Biochemist: The target is an acetyltransferase from Cyanophyceae: MTFVLMERLIGVFGSGGFGREVMPLISQGCSSSPQMQVSVRTVFVVDDATCATEVNGCEQMSFDNFCLSPAQSKAIVISVGDGKLRQAIYNRVVERDIPLLSVKALNSVQLQAVEIGEGSILCPYTTITSNVKIGKCFHANLYSYVAHDCIIGDFVTFAPGVKCNGNILVEDDVYVGTGAIIKQGKKGRPIVIGRGSKIEAGSYVTRSVEPGVTVFGNPAVKLTLSSLRKKRSAE

The starting minibinder is: MSYLKKIRQALKELGKESPELFREVYRFLSKEQDRIYANIDDDDNDEDEDYNDLALDMVDSFHELIDEDPELE

Structure prediction before any mutation:
Amino acid sequence: MTFVLMERLIGVFGSGGFGREVMPLISQGCSSSPQMQVSVRTVFVVDDATCATEVNGCEQMSFDNFCLSPAQSKAIVISVGDGKLRQAIYNRVVERDIPLLSVKALNSVQLQAVEIGEGSILCPYTTITSNVKIGKCFHANLYSYVAHDCIIGDFVTFAPGVKCNGNILVEDDVYVGTGAIIKQGKKGRPIVIGRGSKIEAGSYVTRSVEPGVTVFGNPAVKLTLSSLRKKRSAE
Amino acid sequence: MSYLKKIRQALKELGKESPELFREVYRFLSKEQDRIYANIDDDDNDEDEDYNDLALDMVDSFHELIDEDPELE
Repeated sequence: MTFVLMERLIGVFGSGGFGREVMPLISQGCSSSPQMQVSVRTVFVVDDATCATEVNGCEQMSFDNFCLSPAQSKAIVISVGDGKLRQAIYNRVVERDIPLLSVKALNSVQLQAVEIGEGSILCPYTTITSNVKIGKCFHANLYSYVAHDCIIGDFVTFAPGVKCNGNILVEDDVYVGTGAIIKQGKKGRPIVIGRGSKIEAGSYVTRSVEPGVTVFGNPAVKLTLSSLRKKRSAE
Repeated sequence: MSYLKKIRQALKELGKESPELFREVYRFLSKEQDRIYANIDDDDNDEDEDYNDLALDMVDSFHELIDEDPELE
């Protein structure tokens, strides 16, 4: 009978600023345990095969080398903020049969009747309240919240301080910028943030946003040369 | 959404046929936008939300058309 220490290899895909913020959250939730015969090793994962450096004292390896590692258990969290790039990485990770890790800060709050898809990152001081459904690879950065009766799609990104109020539908690939506020929708008439749209930082969104559209300002309006010029003239 | 495309095309044709009327309608709807946004947080108002949404969508269309042809402004 051979004694074997179970190795769990956890990768943070992306070693930029957000990835470096995510890495410590994993250490808080996952620890090696000699008594349970588990060794946990956490690394950064990047695409460039010539990358061999450390980041913040943590090993950095290529995705190919991560996939070839002999660890008995592997998982990846994708820290890439761009939703389309995150989806491309997600597809590659799933193709290699590597599970997605969901990361939740110890002081993140989740109330009741919440469903969250795989690969989420819930940063410190985030809150998800009640009757919320969230898709795959959702990012909620510092101080962001999702209020009651919201539906969040796949690969959605909330920058820090986003206030997503009740009865809002946020479709796939939406980016919500730092400190933006989405006004509470109404039962039967939710505010819909259309697929692939972008809400600029500091915006106050009071009505639905068309797919692929960028909005800005308070109240938020569709970004055009004319609307930007009108805002500047009013100042 | 196909409805909005038809409206945008009609506004584009208006700009070609009568730039002065185009500007008059734009000015009117810009003032409607200001009125709508001045009341955005008043939950007790009885404004027609469908009318307001259409007016705001039309202002967006005007801005897109002016970006394409700045002389229309």

Structural biologist: All structures and binding effects here are computed estimates, untested by experiment.

Biochemist: Does predicted binding rise after the binder swap D50->F?

Structural biologist: No, it stays about flat. Position 50 in helix 3 trades a carboxylate for an aromatic ring, but neither version docks convincingly, so there are no contacts to compare. The starting design remains the current lead.

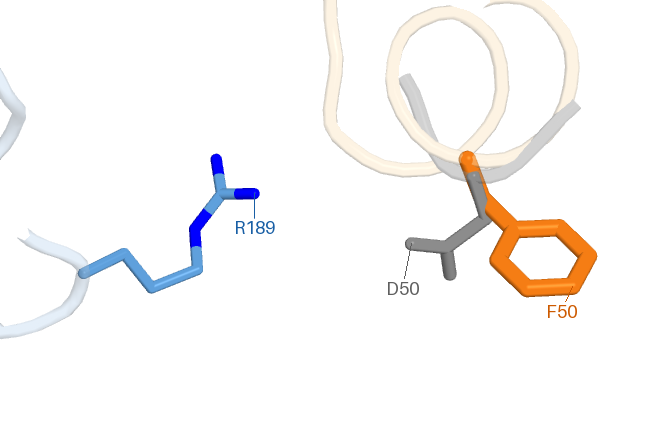
D50->F near target R189, with the old side chain gray, the new one orange and target residues blue. The close-ups each come from a single predicted structure, whose polar contacts are dashed; some don't hold up in repeat predictions, and the text doesn't count them.

Biochemist: If D41->E/H63->W were the only difference from the current lead, would predicted binding remain the same?

Structural biologist: No, it would increase, and a credible pose emerges. The loop residue E41 hydrogen-bonds to target Y204 and rests against it. In helix 3, W63 lies across target V221, T224, S226 and S227. Longer reach and a broader ring may both help, but the swaps come together, so neither takes sole credit. Both carry forward.

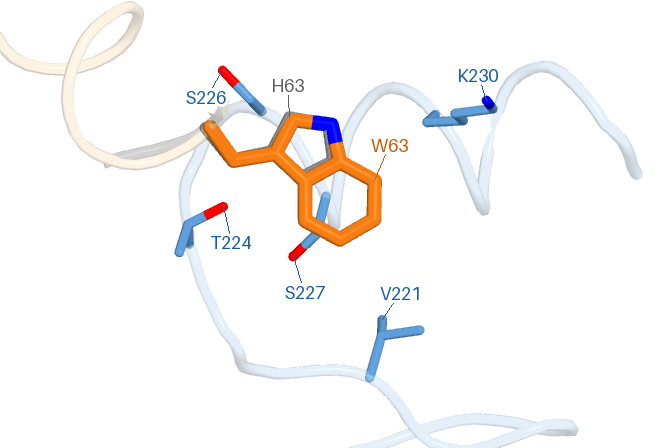
H63->W with target V221, T224, S226, S227 and K230.

Biochemist: Does the E73->Y candidate gain or lose modelled affinity?

Structural biologist: It loses affinity, and its pose becomes uncertain. E73, at the binder's C-terminus, forms a salt bridge with target R229. Tyrosine lacks that side-chain charge, which probably explains the loss. E73 stays.

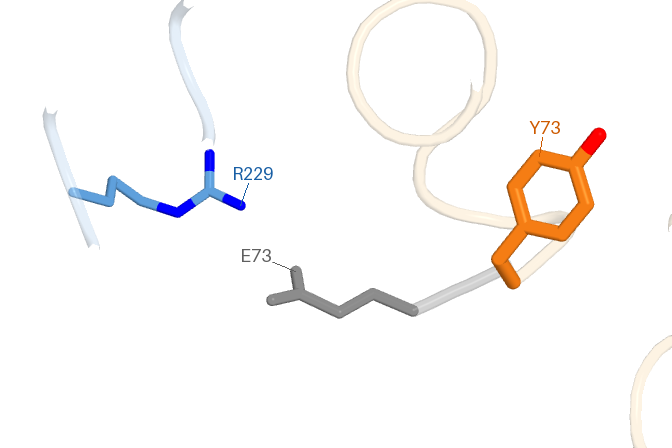
E73->Y laid onto the earlier pose beside target R229.

Biochemist: Is D60->E predicted to be better, worse or the same as the current lead?

Structural biologist: Better. In helix 3, D60 forms a salt bridge with target R207 and touches target K222. Glutamate preserves both contacts and adds a hydrogen bond to the K222 backbone, presumably through its extra reach. Binder E64 also settles against K222. This becomes the current lead.

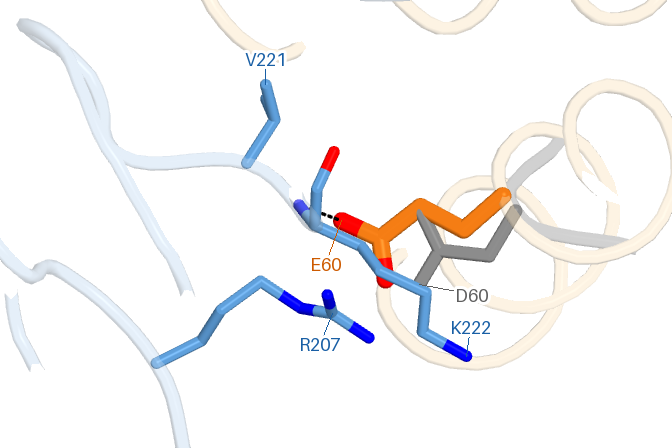
D60->E with target R207, V221 and K222.

Biochemist: Does computed binding rise after L4->Y/L56->D?

Structural biologist: No, it falls sharply, leaving no reliable pose. L4 in helix 1 lies against target E210, and L56 in helix 3 against target R207. Tyrosine may be too bulky, or aspartate too short to cover the arginine, but this pair cannot separate those possibilities. Both leucines stay.

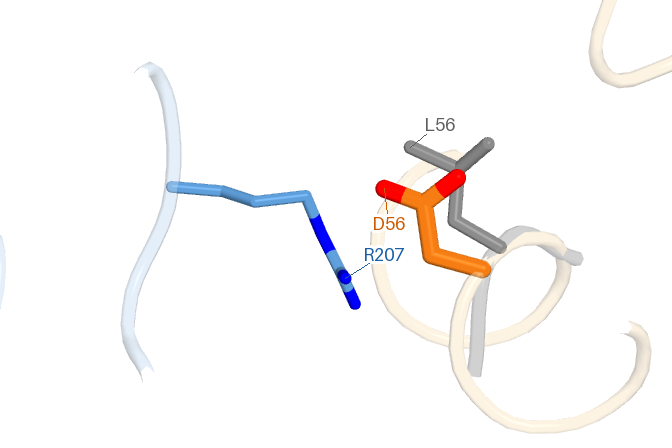
L56->D laid onto the earlier pose beside target R207.

Biochemist: With Y37->H/D48->Q, would modelled binding remain the same?

Structural biologist: No, it would increase. In helix 2, Y37 touches target P219 and V221, whereas the smaller histidine touches only P219. Position 48 in helix 3 makes no lasting contact either way. Binder D44 gains a backbone hydrogen bond to target K186, while binder E41 stops resting against target Y204. The loop may sit more favorably, though the contacts don't reveal which swap helps. Both are kept.

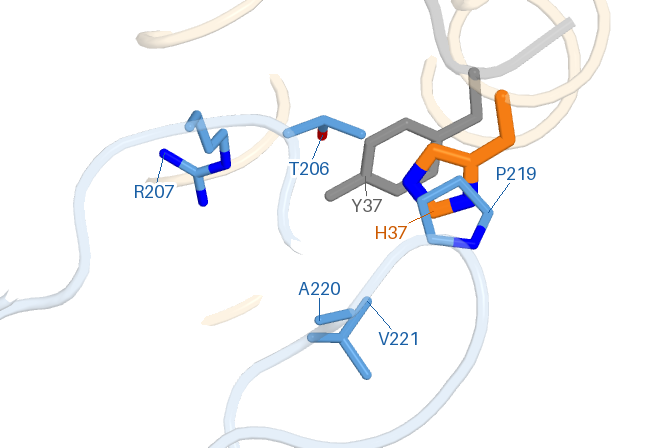
Y37->H with target T206, R207, P219, A220 and V221.

Biochemist: Does K5->E gain or lose predicted affinity?

Structural biologist: It gains affinity. Neither residue at this helix 1 position makes lasting contact with the target. Elsewhere, binder E49 comes to rest against target R189, and binder E60 sits close to the similarly charged target E210. The effect seems indirect, perhaps because a more negative binder suits a site rich in lysine and arginine. E5 joins the current lead.

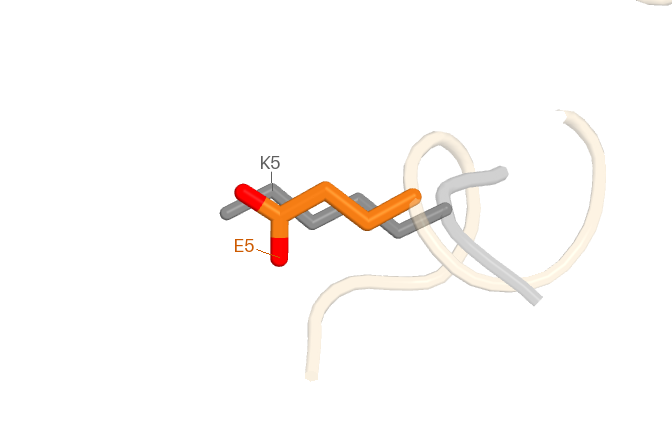
K5->E, with no target residue close enough to draw.

Biochemist: Is L4->I better, worse or the same in the predictions?

Structural biologist: About the same. Isoleucine lies against target E210 as leucine does, suggesting that either branching pattern fits. Binder E60 no longer sits close to E210, without evident benefit. L4 stays.

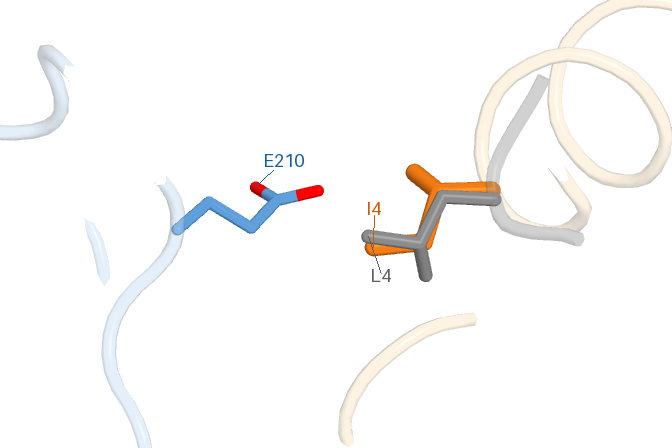
L4->I beside target E210.

Biochemist: Does expected binding rise after Q33->S?

Structural biologist: No, it falls. From helix 2, Q33 hydrogen-bonds to target K230, while serine makes no lasting contact. It is also polar, but probably too short to span the gap. The current lead keeps Q33.

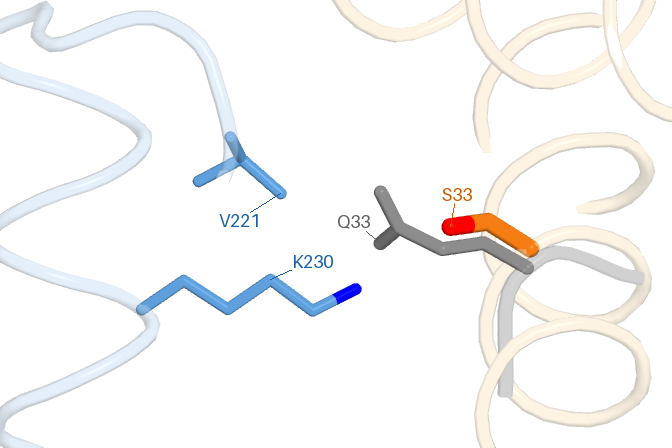
Q33->S with target V221 and K230.

Biochemist: If L56->E were the only difference, would predicted binding remain the same?

Structural biologist: Yes, roughly. Glutamate preserves leucine's packing against target R207 and adds a salt bridge to it, while binder S30 gains a hydrogen bond to target K230. Binder D57 and E60 already pair with R207, so another acid may add little. L56 stays.

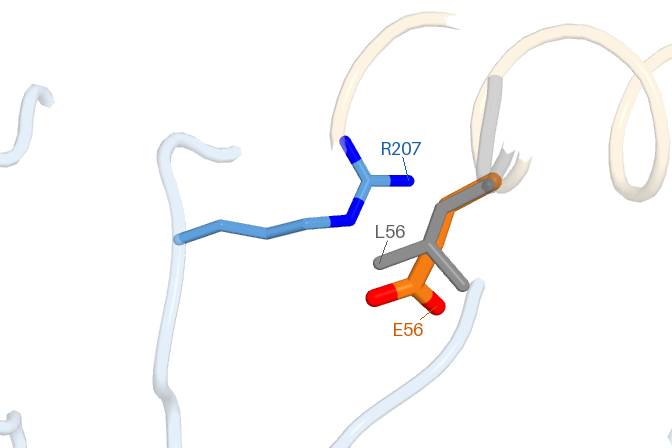
L56->E beside target R207.

Biochemist: Does the W63->G candidate gain or lose computed affinity?

Structural biologist: It loses a great deal. Tryptophan covers target V221, T224, S226 and S227, whereas glycine only grazes S226. Binder E60 also loses its hydrogen bond to the target K222 backbone. This points to the ring as an anchor, though glycine may additionally loosen helix 3. W63 stays.

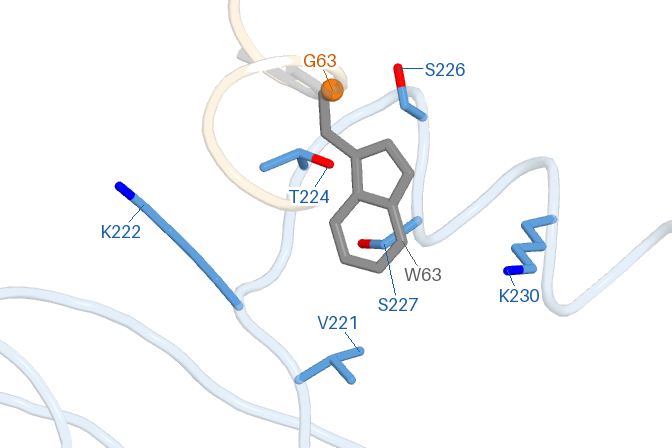
W63->G with target V221, K222, T224, S226, S227 and K230.

Biochemist: Is E64->D modelled as better, worse or the same?

Structural biologist: About the same. This helix 3 position keeps its salt bridge to target K222 but no longer lies along it, and binder R8 comes near that same positive lysine. Charge seems to matter more than length at 64. The current lead is unchanged.

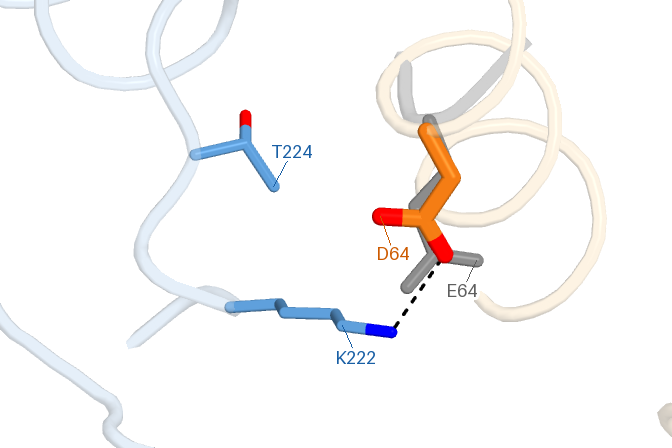
E64->D with target K222 and T224.

Biochemist: Does predicted binding rise after L4->I/L29->M?

Structural biologist: No, it falls steeply. Position 4 loses touch with target E210, and position 29 in helix 2 has no lasting target contact before or after. Binder Q33 trades its hydrogen bond to target K230 for packing against K230 and V221. Binder I36 replaces H37 against target P219, and binder I40 loses its backbone hydrogen bond to target K183. Since L4->I alone changes little, methionine or the combination is the likely cause, perhaps by shifting the binder's helices. Neither swap is kept.

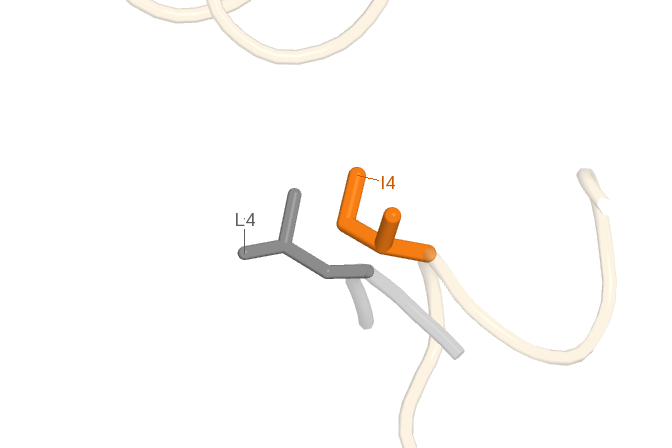
L4->I with the old binder laid onto the new pose and no target residue close enough to draw.

Biochemist: With E60->R, would computed binding remain the same?

Structural biologist: No, it would decrease greatly, with no dependable pose left. E60 pairs with target R207 and contacts target K222, including its backbone. Arginine might suit the nearby target E210, but it would put positive charge beside R207 and K222, probably the larger effect. E60 stays.

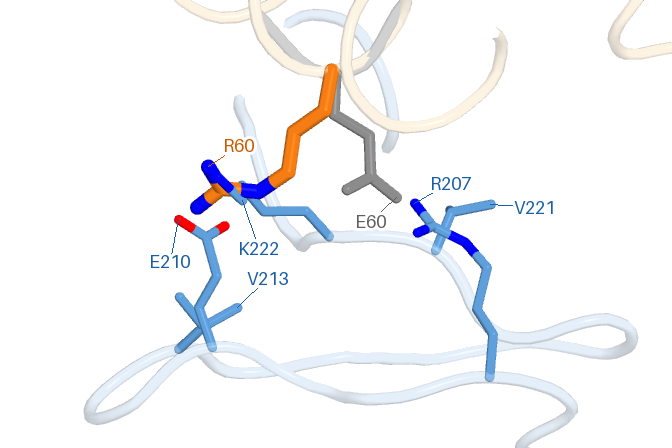
E60->R laid onto the earlier pose with target R207, E210, V213, V221 and K222.

Biochemist: Does L4->R gain or lose modelled affinity?

Structural biologist: Neither; it is essentially unchanged. Arginine keeps leucine's packing against target E210 and adds a salt bridge, but also approaches the positive target R207. Attraction and repulsion may cancel. L4 stays.

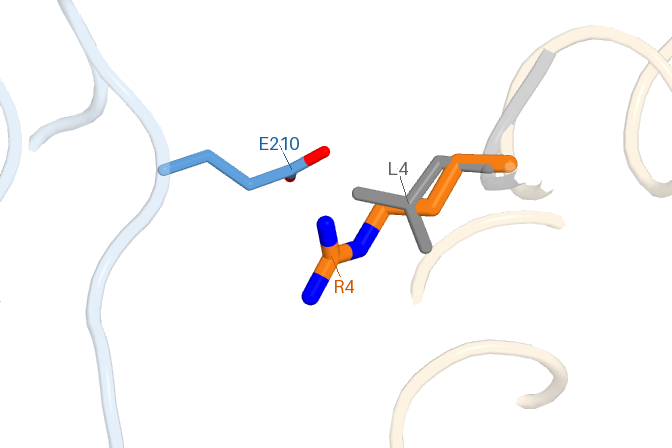
L4->R beside target E210.

Biochemist: Which design comes out best overall?

Structural biologist: The one carrying K5->E/Y37->H/D41->E/D48->Q/D60->E/H63->W. It has a confidently modelled interface and is predicted to bind far better than the start.

Its sequence is: MSYLEKIRQALKELGKESPELFREVYRFLSKEQDRIHANIEDDDNDEQEDYNDLALDMVESFWELIDEDPELE

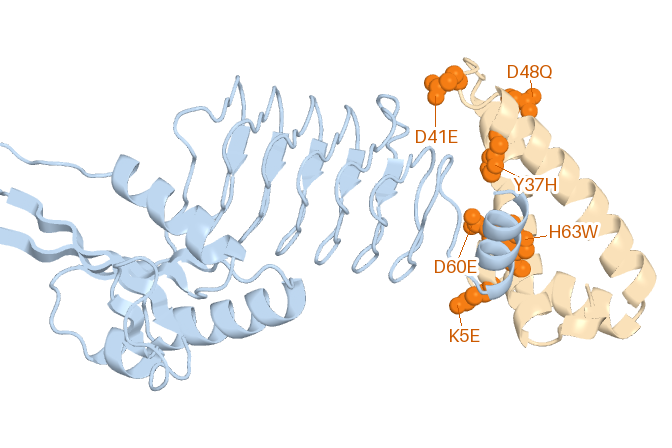
The final complex, with the target pale blue, the binder pale orange and side chains that differ from the start as orange spheres.

Biochemist: What does this target want from a binder?

Structural biologist: The predictions favor an acidic helix 3 facing the target's lysines and arginines. Binder E49, D50 and D53 pair with target R189, and E49 also with K186. Binder D57 and E60 pair with R207, E64 with K222, and the terminal E73 with R229. Glutamate does best among the residues tried at 60, while either acid serves at 64.

They also favor a broad aromatic at binder position 63, over target V221, T224, S226 and S227, and a long polar side chain at 33 to reach target K230. Supporting contacts run from binder H37 to target P219, E41 to Y204, D67 to L225 and S226, and the I40 and D44 backbones to K183 and K186. Binder position 5 prefers glutamate to lysine, position 4 accepts leucine, isoleucine or arginine, and 56 accepts leucine or glutamate.

The models disfavor positive charge at binder position 60, tiny side chains at 33 or 63, tyrosine in place of the acid at 73, and the pairs L4->Y/L56->D and L4->I/L29->M. Extra salt bridges at 4 or 56 bring no predicted gain, so each new charge needs weighing against its neighbors.